User: The target is a DEK-C domain-containing protein from Agaricomycetidae: MPMPVGGGGFDVGGGGPSDAELEGAVQDVLRNADLNTVTKREVRRTLEERFGMDLMSRKATINAVIDMVLLSQ
The starting antibody Fv is: VH: QVQLVQSGAEVKKPGASVKLSCKASGFNSGIRAISWVRQAPGQGLEWMGEIISVLDRINYAQKFQGRVTITADTSTSTAYMELSSLRSEDTAVYYCARTKPIIVGDKISAYGQGFDSWGQGTLVTVSS VL: DIQMTQSPSSLSASVGDKVTITCHASQGISNYLAWYQQKPGKAPKPLIYAASNLQSGVPSRFSGGGSGADYTLTISSLQPEDFATYYCQQTYSLPWTFGQGTKVEIK

This is the structural model for those sequences.
Amino acid sequence: MPMPVGGGGFDVGGGGPSDAELEGAVQDVLRNADLNTVTKREVRRTLEERFGMDLMSRKATINAVIDMVLLSQ
Amino acid sequence: QVQLVQSGAEVKKPGASVKLSCKASGFNSGIRAISWVRQAPGQGLEWMGEIISVLDRINYAQKFQGRVTITADTSTSTAYMELSSLRSEDTAVYYCARTKPIIVGDKISAYGQGFDSWGQGTLVTVSS
Amino acid sequence: DIQMTQSPSSLSASVGDKVTITCHASQGISNYLAWYQQKPGKAPKPLIYAASNLQSGVPSRFSGGGSGADYTLTISSLQPEDFATYYCQQTYSLPWTFGQGTKVEIK
């Protein structure tokens, strides 16, 4: 749900989730996934359902976030 | 290489609890999935449970459900395992072990490399 | 739960012998199979992952094979330091389970 904009303008949800929002969402998706079979494509599709939008233009960013979550120290 | 250093040996009476620690040090290139595996004298290896702290994800073997609690403190890179209602059959060496994930193209395979690092083990003796 | 059964439970062999240990899973495990070596008083040492891949620093006399539900560990020419107990483990589905072990003794 977009947040209301003060001053009576359109309720604008912006251009999509920030990198930080993507990181948290990726962690949530992976928390419940089968970590031996899940694919990056499946993670992206689940994110699209969560945010209600096409994330094709963010594919490289989402893949980098998945790598960071799984491989970071 | 990651090194896993475990707390020292414990002697307990039946009905007590024990809490063991496993501190990770050194370079780490994968998911922080820490498992606890025990080995009774002269017996094989038995998986008890795991934690993946970055995901708030915990799994227990059904045999230990209700008696085992696995936690982690990311600020000290330490995992803990607490086993309650101890009985003589719980006498064993307790190991912590880590997994090393594989990502092949699009596929995630967090356990494709098995347990690639093991702690030195902690003997827990439960006797009257 | 996936049951892992090793064969044999123990064996006696001489230095230089070829040794083969088998591991049978109660269902297919898609090569999510690891092998460990354990000596008395020591933690298990990783040998093989993903059925056939040698862990770093493991001598080339060790090899892994098989697929589906049936896997093997082979030591092509047994050395004095290879007398130990060997375990297989599946990491295909929870709970992660081990074989009962195979003790390799000097003849």
Where do they meet?

Reply: The site spans helical target residues within Gln27–Asn32, Lys40–Arg41 and Ile66–Leu71, plus the loop around Leu35–Thr39 and the Ser72–Gln73 tail. Antibody residues are marked HC (heavy chain) or LC (light chain) and numbered sequentially along each; unmarked residues are the target's. Every structure and binding outcome here is computed, with nothing measured.

User: Round one combines HC D106H, HC Y111N and LC T91Y. Does this variant bind more tightly than the start?

Reply: No, far less tightly, by prediction. Originally, HC Asp106 in CDR-H3 hydrogen-bonds to Lys40 and forms a salt bridge with Arg41, while HC Tyr111 and LC Thr91 hold Asn36. The variant has no reliable pose, and blame cannot be divided. The start remains the current lead.

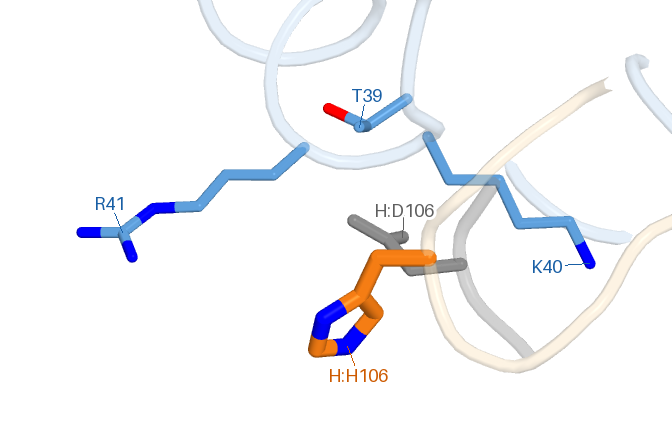
HC D106H beside Thr39, Lys40 and Arg41, with the old side chain gray, the new orange and the target blue. The close-ups each come from a single predicted structure, whose polar contacts are dashed; the discussion ignores those that don't recur across predictions.

User: What's the binding outcome of HC L55W, G105Y and D106E?

Reply: A predicted reduction. In CDR-H2, HC Trp55 trades leucine's packing on Gln27 for a hydrogen bond, and HC Arg57 loses its bond to Leu30. The longer HC Glu106 pairs with Arg44 instead of Arg41, while HC Tyr105, like glycine, only grazes Lys40. Keeping the charge evidently isn't enough in this combination.

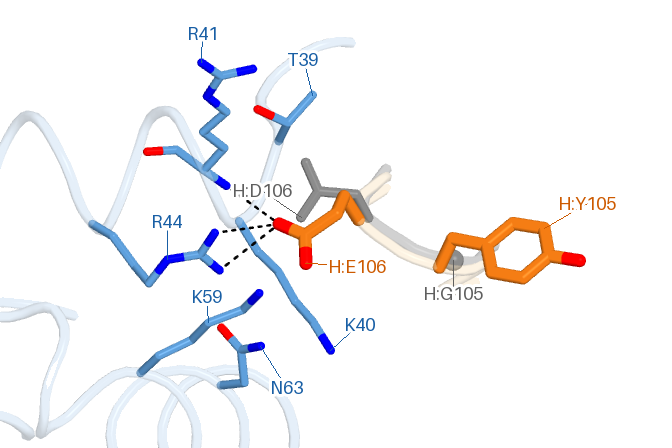
HC D106E and G105Y near Lys40, Arg41 and Arg44.

User: What happens to affinity with HC I31F?

Reply: Predicted affinity rises. This CDR-H1 residue still packs against Leu70, but its backbone hydrogen bond moves from Leu70 to Val69, and HC Pro101 now reaches Leu70 too. The larger ring probably suits this hydrophobic helix end. This becomes the current lead.

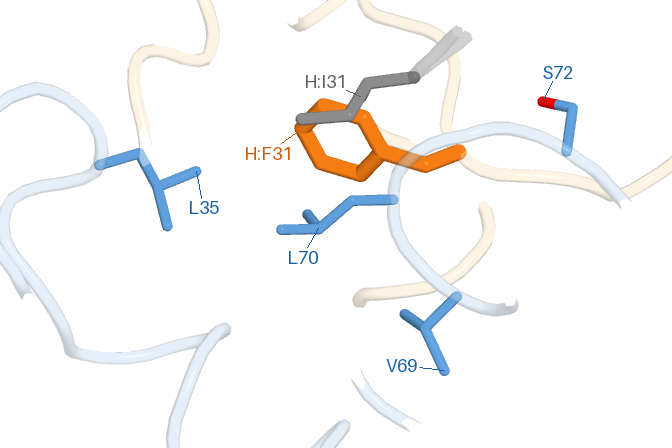
HC I31F with Leu35, Val69, Leu70 and Ser72.

User: Tell me what HC R32Y, I52F and I102E do to affinity.

Reply: They raise it in the prediction. HC Tyr32 replaces arginine's hydrogen bond to Ser72 with packing on Leu70 and Leu71 and a bond to Leu71's backbone. HC Phe52 covers Leu35 and Leu70, where isoleucine just brushed Leu35. HC position 102 stays marginal, near Leu71. Burying leucines under aromatic rings plausibly helps, though no substitution is isolated. All three carry forward.

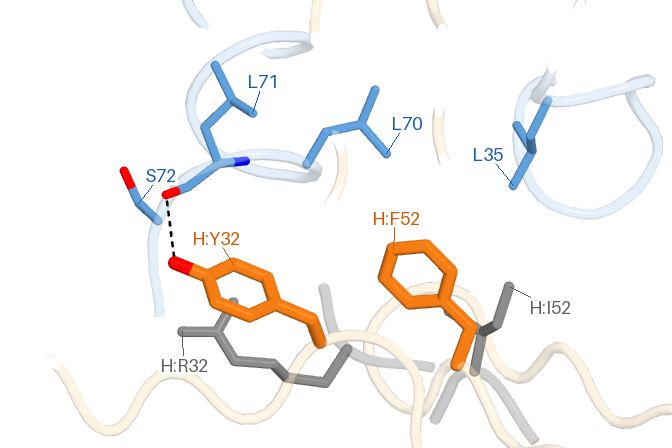
HC R32Y and I52F with Leu35, Leu70, Leu71 and Ser72.

User: Would HC L55D tighten or loosen the grip?

Reply: It is predicted to loosen it greatly. HC Leu55 lies against Gln27 and Leu30; with aspartate, no dependable pose emerges. Despite nearby Arg31, a short, charged side chain probably cannot replace that nonpolar packing.

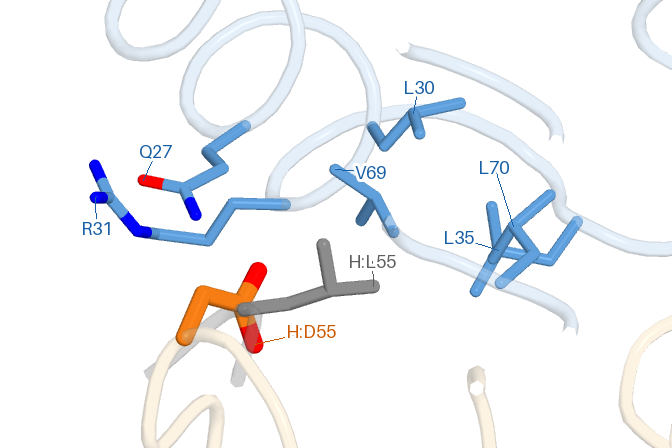
HC L55D overlaid on the earlier pose, near Gln27, Leu30 and Arg31.

User: Is HC Y32H with A33P worth pursuing?

Reply: Yes, it is predicted to bind better and becomes the current lead. HC His32 gives up tyrosine's leucine contacts and only skims Ser72 and Gln73. HC position 33 has no steady contact before or after. However, HC Asn28 gains a backbone hydrogen bond with Gln73, and HC Phe31 gains packing on Met68 and Val69. The pair may reshape CDR-H1, perhaps with proline stiffening it.

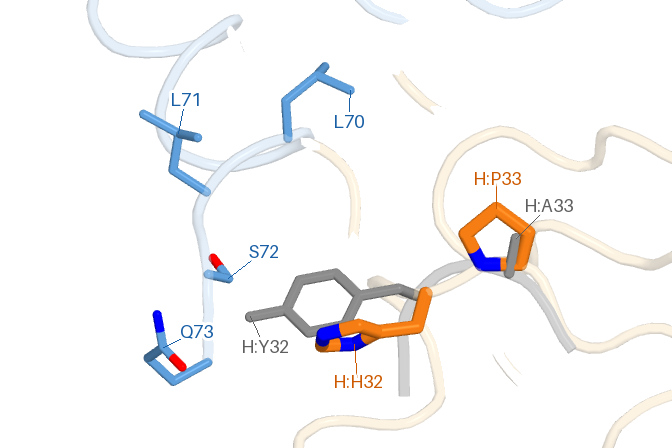
HC Y32H and A33P near Leu70, Leu71, Ser72 and Gln73.

User: Does HC D56P bind more tightly than the current lead?

Reply: No, about as tightly in the model, so it isn't kept. Both residues bond to Arg31 through their backbone, suggesting the side chain matters little. Neighboring CDR-H2 contacts show both gains and losses.

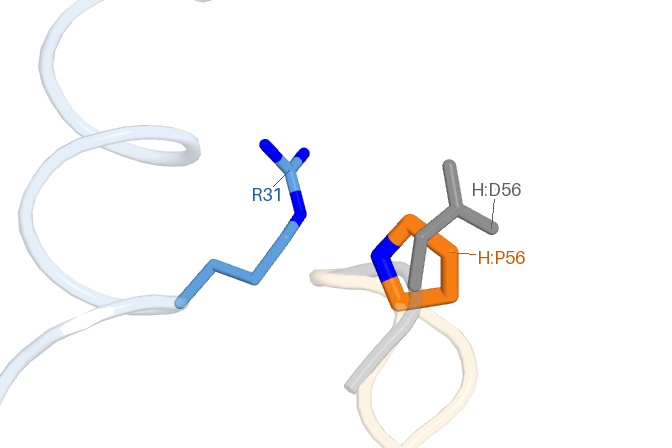
HC D56P beside Arg31.

User: What's the outcome of HC E102D?

Reply: A reduction in predicted binding. Glutamate only brushes Leu70 and Leu71, and the shorter aspartate makes no steady contact, which explains little. The effect may be indirect: HC Ile103 loses Lys40 and Leu70, and HC Asn28 its backbone bond with Gln73, although HC Pro101 and Ile108 gain packing.

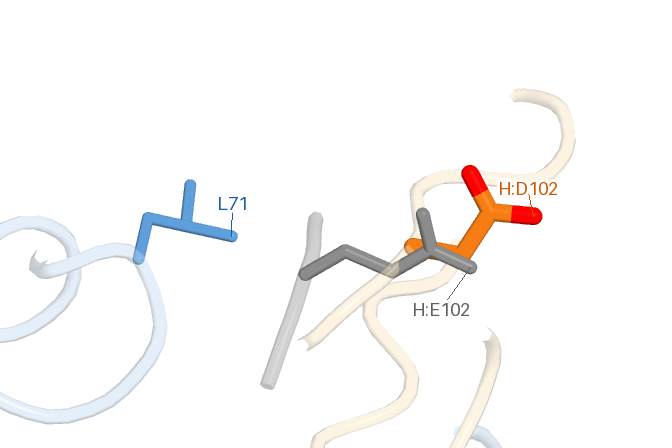
HC E102D beside Leu71.

User: What happens with HC F27Y, I103G and I108V?

Reply: Predicted affinity falls sharply, with no trustworthy pose. In the current lead, HC Phe27 hardly meets Gln73, but HC Ile103 packs against Lys40, Leu70 and Leu71, and HC Ile108 against Leu35, Val38, Ile66 and Leu70. Shrinking both isoleucines probably hollows out the hydrophobic center.

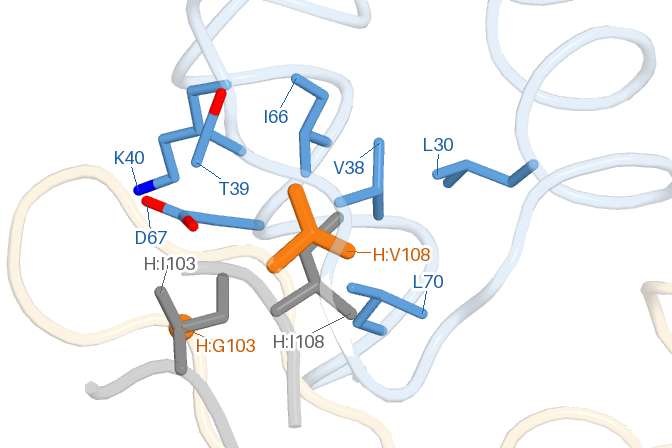
HC I108V and I103G near Val38, Lys40, Ile66 and Leu70.

User: Tell me what HC I103N and D106L do.

Reply: They lower predicted affinity steeply. Neither new residue keeps steady contact, so HC Ile103's packing and HC Asp106's hydrogen bonds to Lys40 and Arg41 disappear. A polar group among leucines and a greasy one beside basic residues both look like mismatches.

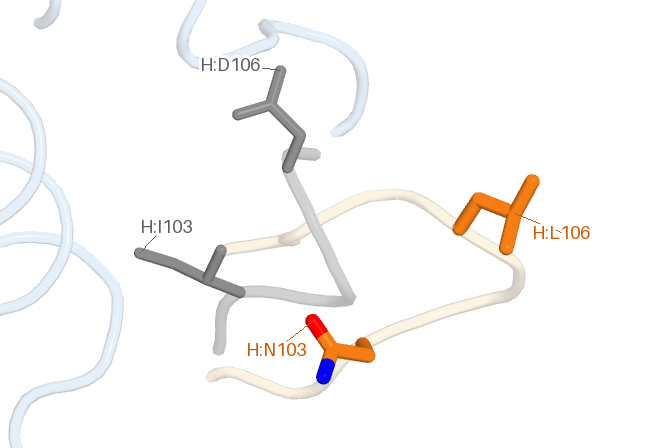
HC I103N and D106L, with the old binder overlaid on the new pose and no target residue close enough to draw.

User: Would HC F31W with Y111H tighten or loosen the grip?

Reply: Loosen it considerably, the model suggests. HC Trp31 touches Met68, Val69 and Ser72 just as phenylalanine does, but HC His111 loses tyrosine's packing and backbone bond to Asn36. HC Ile108 also slips off Leu35. The Asn36 loss is the more visible suspect, though tryptophan's bulk could contribute.

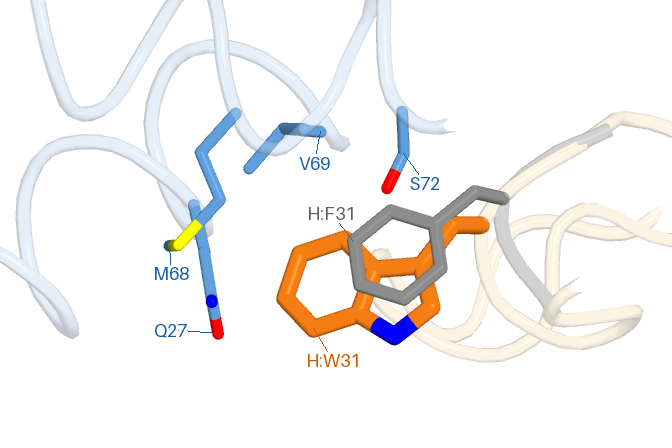
HC F31W with Gln27, Met68, Val69 and Ser72.

User: Is HC R57K with D106P worth pursuing?

Reply: No, it is expected to bind worse. HC Arg57's branched tip bonds to the backbones of Leu30, Arg31 and Ala33; lysine keeps only the Arg31 bond. HC Pro106, lacking both a backbone NH and a carboxylate, loses the bonds to Lys40 and Arg41 and rests on Thr39. Either loss could matter.

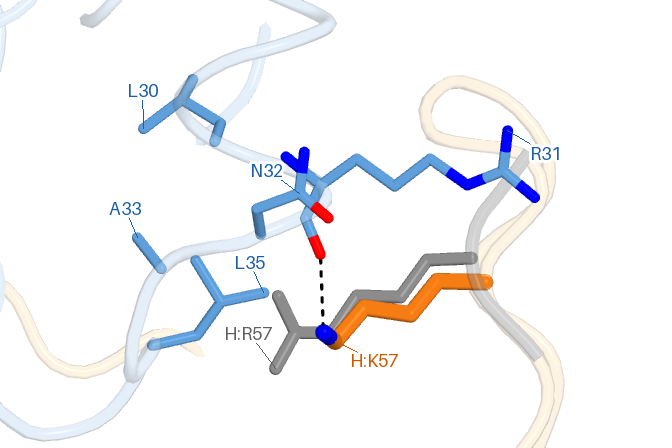
HC R57K near Leu30, Arg31, Ala33 and Leu35.

User: Does the HC H32T and L55T variant bind more tightly?

Reply: No, far less tightly by prediction, and without a credible pose. HC His32 only skims the tail, whereas HC Leu55 packs against Gln27, Leu30, Arg31 and Val69. Threonine may be too small and polar there, echoing aspartate, though an effect on CDR-H1 remains possible.

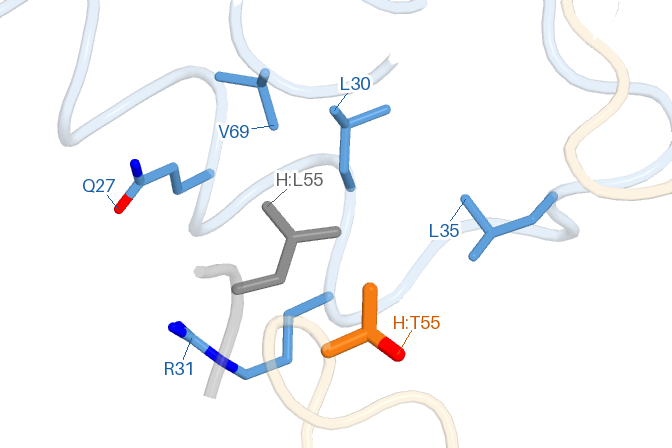
HC L55T near Gln27, Leu30, Arg31 and Val69.

User: What's the outcome of HC I108M?

Reply: No meaningful predicted shift, so isoleucine stays. Methionine keeps the backbone bond with Val38 and the packing on Val38, Ile66 and Leu70, trading Leu35 for Leu30, Thr39 and Lys40. The pocket seems to accept either hydrophobic shape, and touching more residues brings no evident gain.

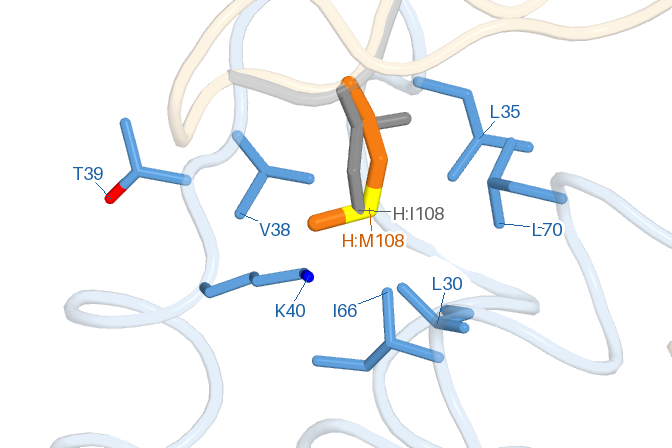
HC I108M among Leu30, Leu35, Val38, Ile66 and Leu70.

User: What happens with HC L55S, HC Y111S and LC Y32T?

Reply: Predicted affinity falls drastically, and no pose is convincing. Small polar residues replace HC Leu55 against the Gln27–Arg31 helix and both tyrosines that pack on and hydrogen-bond to Asn36. That probably weakens both patches at once.

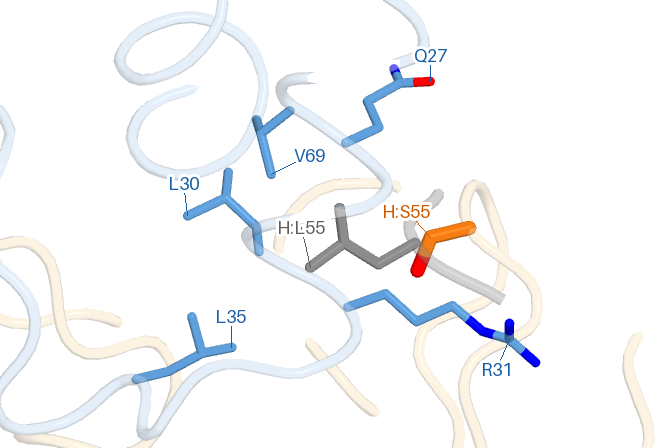
HC L55S overlaid on the earlier pose, near Gln27, Leu30 and Arg31.

User: Which design comes out best overall?

Reply: The round six design, carrying HC I31F, R32H, A33P, I52F and I102E relative to the start. It has a confidently modelled interface and far better predicted binding.
Its sequence is: VH: QVQLVQSGAEVKKPGASVKLSCKASGFNSGFHPISWVRQAPGQGLEWMGEIFSVLDRINYAQKFQGRVTITADTSTSTAYMELSSLRSEDTAVYYCARTKPEIVGDKISAYGQGFDSWGQGTLVTVSS VL: DIQMTQSPSSLSASVGDKVTITCHASQGISNYLAWYQQKPGKAPKPLIYAASNLQSGVPSRFSGGGSGADYTLTISSLQPEDFATYYCQQTYSLPWTFGQGTKVEIK

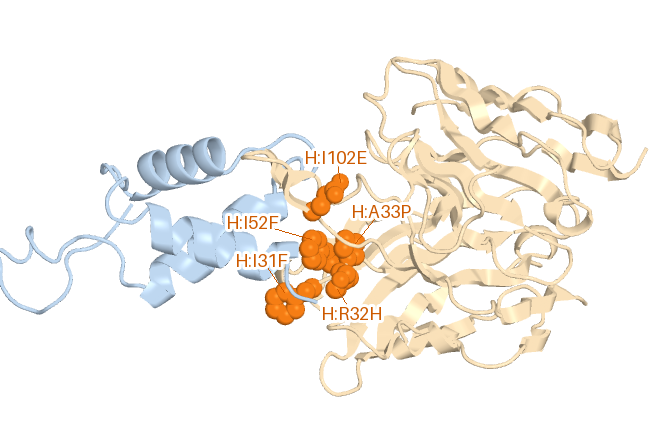
The final complex, target pale blue and binder pale orange, with side chains that differ from the start as orange spheres.

User: What does this target want from a binder?

Reply: The predictions favor hydrophobic cover over Leu35 and the Ile66–Leu71 helix: phenylalanine at HC 31, probably also at HC 52, isoleucine at HC 103, and isoleucine or methionine at HC 108. HC Leu55 suits the patch around Leu30.

Around these, they favor polar anchors: HC Arg57 against the Leu30–Ala33 backbone, HC Asp106 at Lys40 and Arg41, and HC Tyr111 and LC Tyr32 around Asn36. HC His32 with Pro33, and glutamate rather than aspartate at HC 102, seem to help indirectly.

They argue against small or polar replacements at the hydrophobic positions and against swapping the anchors, even for similar residues. Much of that evidence comes from combined substitutions, so it is firmer for patches than for single positions.